# Editing a minibinder against an HTH marR-type protein

The target is an HTH marR-type domain-containing protein from Alphaproteobacteria.

Target sequence: MDQAPIIPLLEAIELFKCSTPMFQSKFDYAILVLVAGAERRSEDCTMTQIQRRLGVSYPTARRAIQRLVDVKIVKISSSQEDSRSTCLVFTENGRQKFGQFADQVSLEFTRLKPVLSA

Starting binder: DWSKKDALKLLKMLMNYIKALIESSDDEEKNEAFSEAYDEVKEAYDEVKETPDESVDIEKVMERIIFFLFSVSNIIN

A model of the two together, with the target as the first chain:
Amino acid sequence: MDQAPIIPLLEAIELFKCSTPMFQSKFDYAILVLVAGAERRSEDCTMTQIQRRLGVSYPTARRAIQRLVDVKIVKISSSQEDSRSTCLVFTENGRQKFGQFADQVSLEFTRLKPVLSA
Amino acid sequence: DWSKKDALKLLKMLMNYIKALIESSDDEEKNEAFSEAYDEVKEAYDEVKETPDESVDIEKVMERIIFFLFSVSNIIN
């Protein structure tokens, strides 16, 4: 199989990285997916949940989260269930940019499926 | 709708792409990182292949594929 079918997916990744220029960790996308899922379910996305779902140490999760906070795609808020716990939520800009990326990735997967089935 | 078969083909395609990147590069540090990424993708491929069709969580597999694409992109750049 030639590389041609995978290239549009990589280009979508590069476009998102350019529009959200502080993606440096392989966990950045995974963290944003967790935040988006929690928002959809109207649940808190806590740092403990992120650590568990990523399968990494707390310091590793904390560094990745701090990078995303520093670039203002997400922000830290207090948990509704436990005011001592912190959770991660999208900023308005972060929600818009991640949504645009998710839509583009979904489009590219849809375009790729017939090629895989051929 | 994506099937287990579709997901396996995409994972294999990514493995082949990483292998092609290694073969076209003489950068030992990047090639070691690409080899680690290849192994992670292969582990995911094997795991999905061994999972019964009705038990495969296609959405989670597709999320893992995007994760792998980010990893590869970060090695390239």

All structures and binding outcomes here are computed predictions, not laboratory measurements.

## F70I

With the starting binder as the reference, what happens when isoleucine replaces F70 in its third helix?

Result: Predicted binding is essentially unchanged, and F70 stays. The ring contacts target I13, F16, K17, F23, Y29 and F101. Isoleucine keeps I13, F23 and Y29, while binder I66 picks up target F101. This largely hydrophobic pocket apparently does not require an aromatic ring.

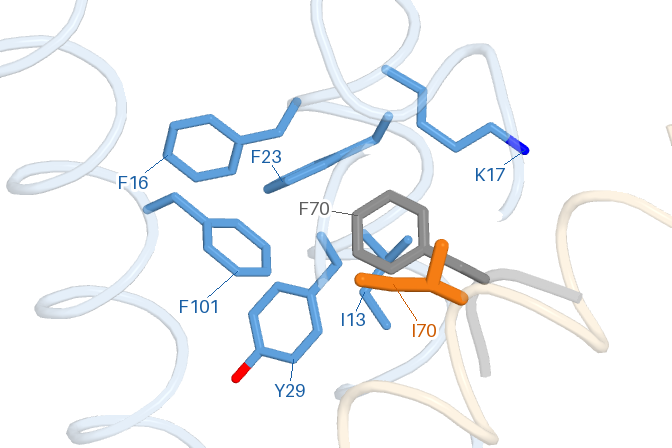
F70I beside target I13, F23, Y29 and F101, with the old side chain gray, the new one orange and target residues blue. These views use one predicted model apiece and draw its polar contacts as dashes; the text counts only contacts that most of the models share.

## D6N/F67W

How does the binder fare with a charge removed from helix 1 and a larger ring in helix 3?

Result: The variant ranks lower. Binder N6 touches target L116 and hydrogen-bonds to S117, but lacks the aspartate's salt bridge to K113. Binder W67 keeps target K26 and adds A30, while binder F70 loses target F16. The missing charge pair may matter, though neither edit is isolated.

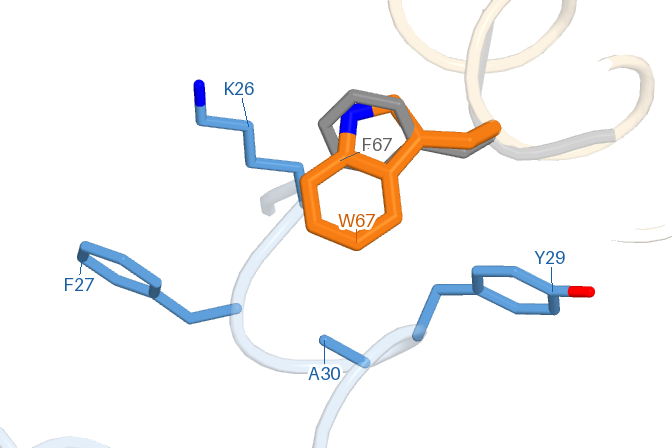
F67W with target K26, F27, Y29 and A30.

## N74K

What does a long, positive side chain do near the end of helix 3?

Result: Predicted affinity is lower. Binder N74 hydrogen-bonds to target K17, whereas lysine bonds to the backbone of target Q24. Binder D6 also loses its salt bridge, and F70 its contact with target F16. A positive charge may sit poorly near target K17 and K26.

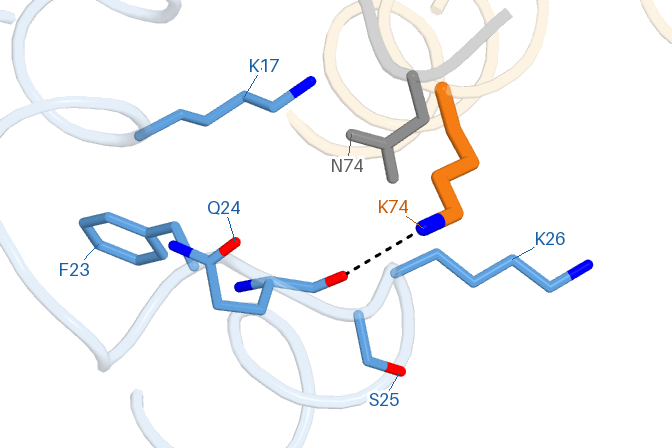
N74K with target K17, Q24 and K26.

## L10F

Suppose binder L10, in helix 1, becomes aromatic: what follows?

Result: Predicted binding is improved, and this variant becomes the reference. Leucine touches target F109 and L112; phenylalanine trades F109 for I6, L9 and L116. Binder W2 gains target L112 and a hydrogen bond to the F109 backbone, and binder D6 gains target L116, although binder L69 loses target I6. The larger ring plausibly fills a hydrophobic space between the target's N- and C-terminal helices.

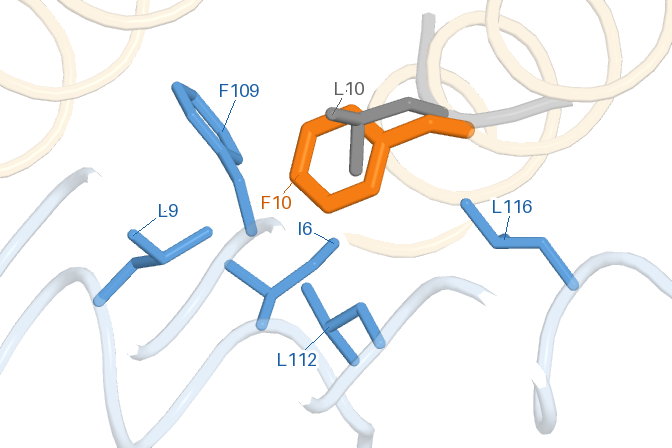
Binder L10F among target I6, L9, F109, L112 and L116.

## I66G/S73K

What if helix 3 takes a glycine at 66 and a lysine at 73?

Result: The variant scores far below the reference, and its placement on the target is uncertain. In the reference, binder I66 rests against target Y29, F101, V105 and F109, and binder S73 hydrogen-bonds to target E14 and K17. Glycine could leave a cavity and loosen the helix, while lysine could crowd or repel K17. Either or both may be responsible.

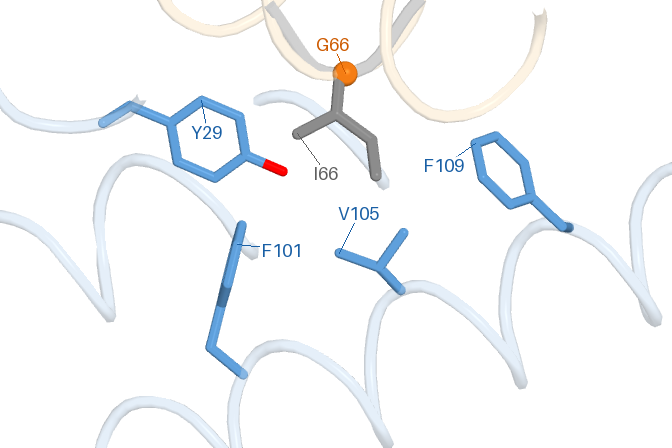
I66G laid onto the reference pose, with target Y29, F101, V105 and F109.

## I66T

How does threonine, smaller and more polar than isoleucine, do at binder position 66?

Result: It ranks about level with the reference and is not kept. Threonine retains target Y29 and F101 but gives up V105 and F109. Binder M13 loses target I6, and binder F70 loses target F16. Sharing isoleucine's beta-branched shape may preserve enough of the fit.

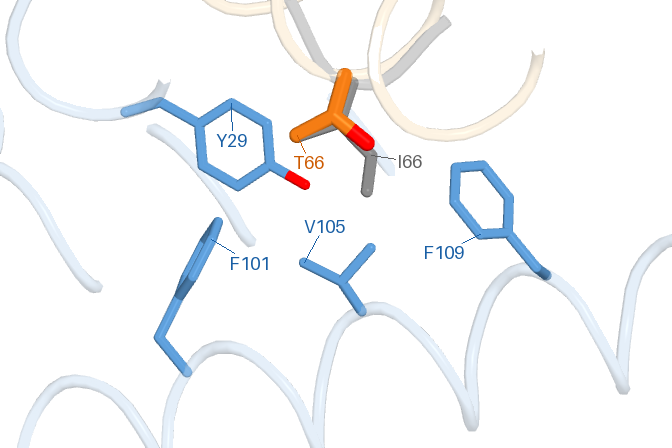
I66T with target Y29, F101, V105 and F109.

## D6W/N74V

What comes of making two polar positions, in helices 1 and 3, hydrophobic?

Result: Predicted binding is sharply reduced, and no reliable bound structure emerges. Tryptophan cannot reproduce binder D6's salt bridge to target K113, and valine cannot form binder N74's hydrogen bond to target K17. These are plausible costs, but their shares are unknown.

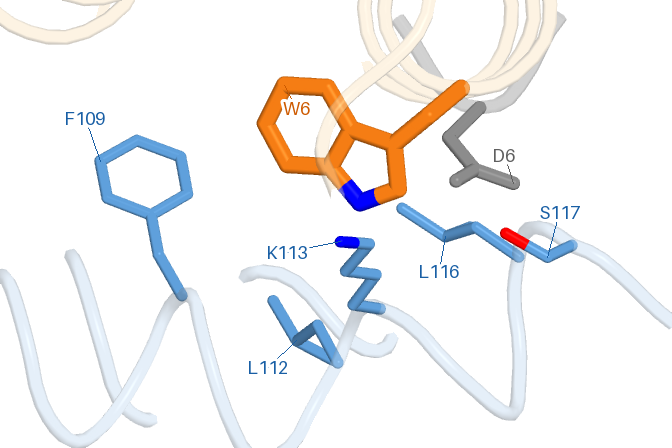
D6W with target F109, L112, K113, L116 and S117.

## D6E

Does it matter if the acid at binder position 6 grows by one carbon?

Result: Predicted affinity is about the same, so D6 remains. Glutamate preserves the salt bridge to target K113, the contact with L116 and the hydrogen bond to S117. Binder K9 shifts its hydrogen bond from the backbone of target L116 to that of V115. The site seems to accommodate either length of acid.

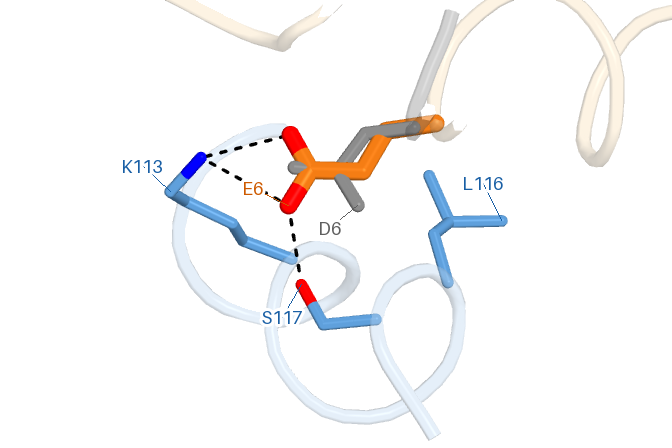
D6E beside target K113, L116 and S117.

## I66T/N74F

What happens when threonine at 66 is paired with phenylalanine two turns along helix 3?

Result: The variant ranks higher, and both edits enter the reference. Binder T66 again touches target Y29 and F101. Binder F74 exchanges the hydrogen bond to target K17 for packing along K17, Q24, S25 and K26, and binder F67 gains target A30. Since I66T alone is neutral, N74F probably supplies the gain, perhaps by laying its ring against the target's loop and the hydrocarbon stems of the lysines.

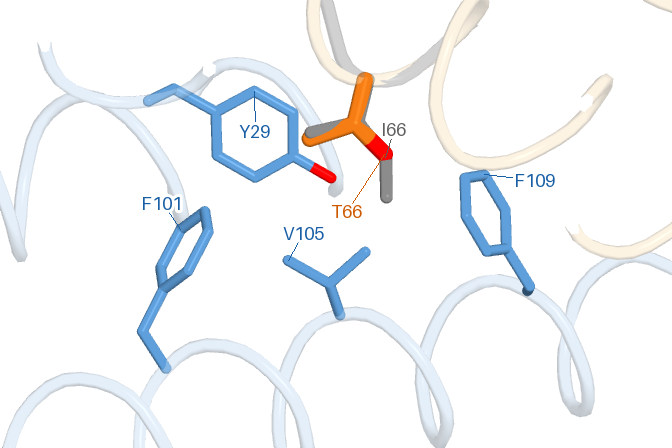
I66T, from the I66T/N74F pair, with target Y29, F101, V105 and F109.

## D1G/F70S

How does the binder respond to glycine at its N-terminus and serine at 70?

Result: Predicted affinity is much lower. Binder residue 1 keeps its backbone hydrogen bond to target K113. Binder S70, however, reaches only target Y29, giving up I13, K17, F23, K26 and F101, and binder F67 loses target K26. The emptied pocket is the likelier cause, though the edits are not separated.

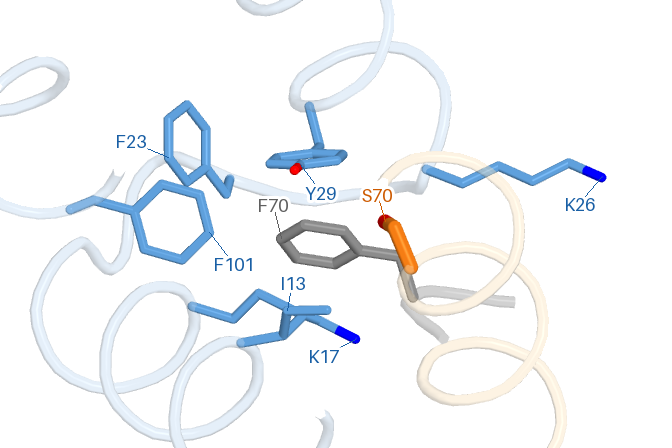
F70S with target I13, K17, F23, K26, Y29 and F101.

## T66V

What is the effect of swapping the hydroxyl of binder T66 for a methyl group?

Result: Predicted binding is effectively unchanged, and T66 stays. Valine keeps target Y29 and F101 and adds F109. Binder F70 regains target F16, while binder F67 loses target A30. With isoleucine, threonine and valine behaving alike, shape seems more important here than the hydroxyl.

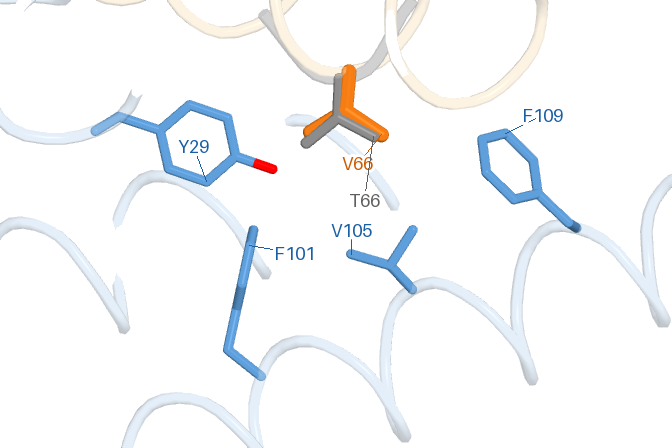
T66V with target Y29, F101, V105 and F109.

## T66D/F70A

What about an aspartate and an alanine on neighboring turns of helix 3?

Result: This variant ranks far lower. Binder D66 leaves target Y29 and F101 for V33, binder A70 retains only target Y29, and binder S73 loses its hydrogen bond to target E14. New salt bridges, from binder E59 to target R40 and from binder E63 to target R40 and R41, do not compensate. Both a charge in a hydrophobic patch and an underfilled pocket could contribute.

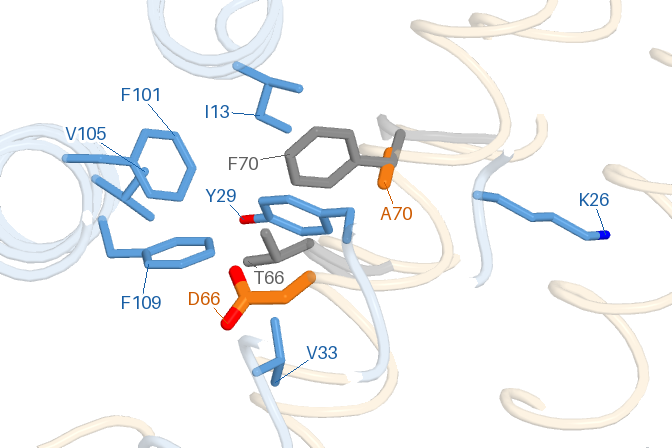
T66D/F70A with target I13, K26, Y29, V33 and F101.

## F10L/F74R

Where does the binder rank with leucine restored at 10 and arginine at 74?

Result: It scores far below the reference. Binder L10 returns to target F109 and L112, losing I6, L9 and L116. Binder R74 keeps target K26 and hydrogen-bonds to the Q24 backbone, but loses the ring's broader packing. Undoing L10F probably costs something, and arginine may share the difficulty lysine has at 74.

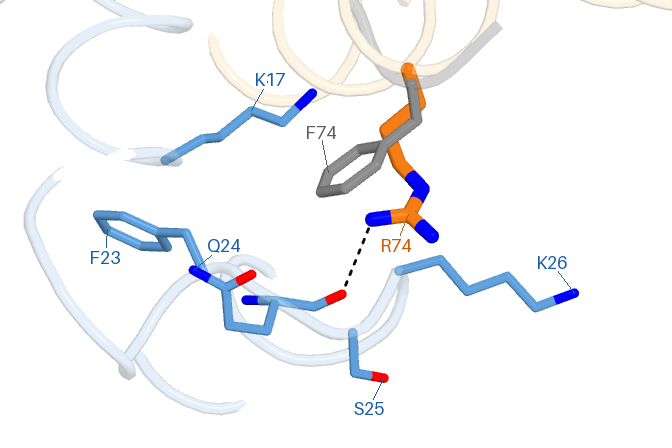
F74R with target K17, F23, Q24, S25 and K26.

## E59I

Does replacing a glutamate with isoleucine earlier in helix 3 make a difference?

Result: Predicted affinity holds about steady, and the edit is not kept. Neither side chain at binder position 59 makes a lasting target contact, which probably explains the indifference.

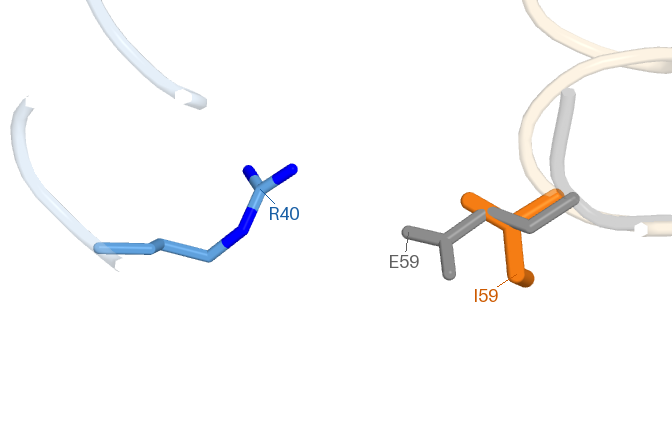
E59I with target R40.

## N16D/A20N

What follows from adding an acid and an amide to helix 1?

Result: The variant scores about level, leaving the reference as it is. Both binder positions only graze target Q3, before and after, and binder D16 also brushes target M1. They appear too peripheral to matter much.

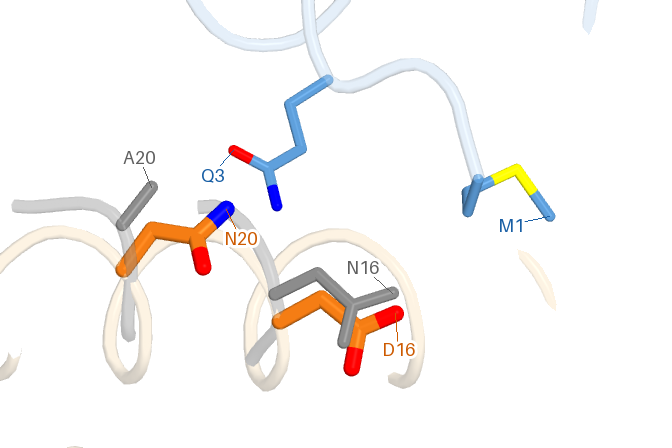
N16D/A20N with target M1 and Q3.

## N16D

And how does N16D do alone?

Result: Predicted binding is again about unchanged, so N16 stays. The binder's faint contact with target Q3 becomes a backbone hydrogen bond, but a bond to this terminal loop seems to be worth little.

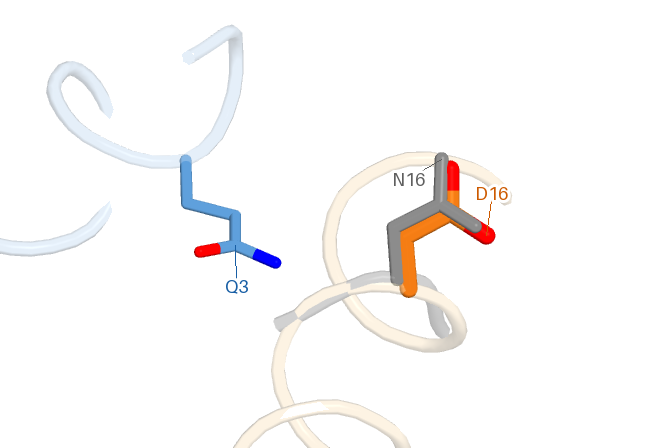
N16D beside target Q3.

## T66Q/L69I

What if helix 3 carries a longer polar residue at 66 and leucine's isomer at 69?

Result: Predicted binding is greatly reduced. Binder Q66 hydrogen-bonds to target Y29 and reaches V105 and F109, but loses F101. Binder I69 keeps target L9 and I13 while exchanging target L10 for F109. The contacts do not readily explain so large a drop, and neither edit is tested alone.

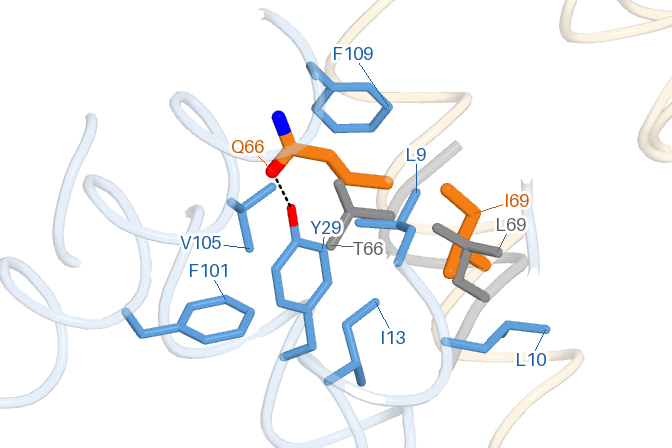
T66Q/L69I with target L9, L10, I13, Y29, F101 and F109.

## F70M

How does flexible methionine compare with the rigid ring at binder position 70?

Result: Predicted affinity is higher, and the variant becomes the reference. Methionine touches the same target residues as phenylalanine: I13, K17, F23, K26, Y29 and F101. Nearby, binder T66 gains target V105, and binder S71 gains target K26. The pliable side chain may fill the pocket while letting the helix settle more snugly.

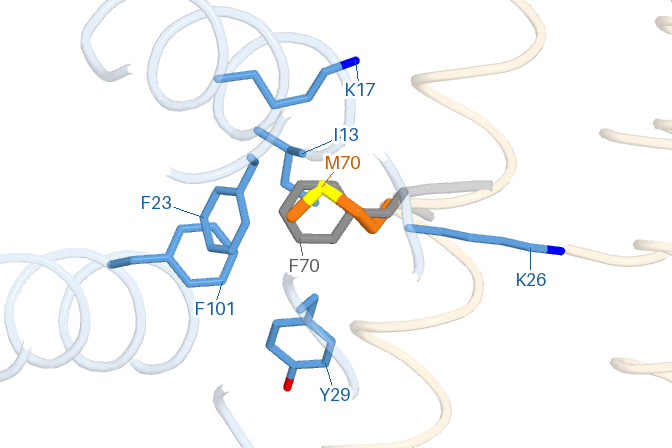
F70M among target I13, K17, F23, K26, Y29 and F101.

## L10F/I66T/F70M/N74F

The best design overall carries these four edits and ranks far higher than the starting binder, with a confidently predicted interface.

Final binder: DWSKKDALKFLKMLMNYIKALIESSDDEEKNEAFSEAYDEVKEAYDEVKETPDESVDIEKVMERITFFLMSVSFIIN

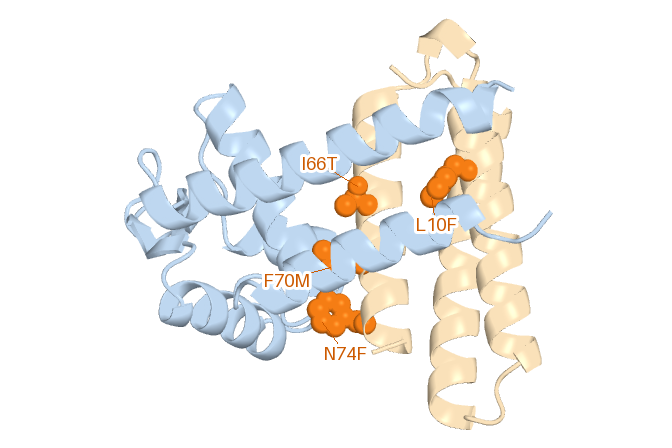
The whole final complex, with the target pale blue, the binder pale orange and the side chains of L10F/I66T/F70M/N74F as orange spheres.

## What this target wants from a binder

The predictions favor a well-filled hydrophobic interface built on binder helices 1 and 3. At binder position 10, they prefer phenylalanine to leucine, spanning target I6, L9, L112 and L116. Binder position 70 calls for a sizeable nonpolar side chain against target I13, F23 and Y29, with methionine ahead of phenylalanine, which isoleucine roughly matches. Binder position 74 favors phenylalanine along target K17 and Q24 to K26. Binder position 66 accepts beta-branched isoleucine, threonine or valine against target Y29 and F101.

Around this core, the favored models keep an acid at binder position 6 facing target K113, and hydrogen bonds from binder S73 to target E14 and K17. The edits tried at binder positions 16, 20 and 59 make little difference.

The predictions argue against a positive charge at binder position 74. On the weaker evidence of paired edits, they also discourage serine or alanine at 70; glycine, aspartate or glutamine at 66; removal of the acid at 6; and F67W, L69I, S73K and N74V.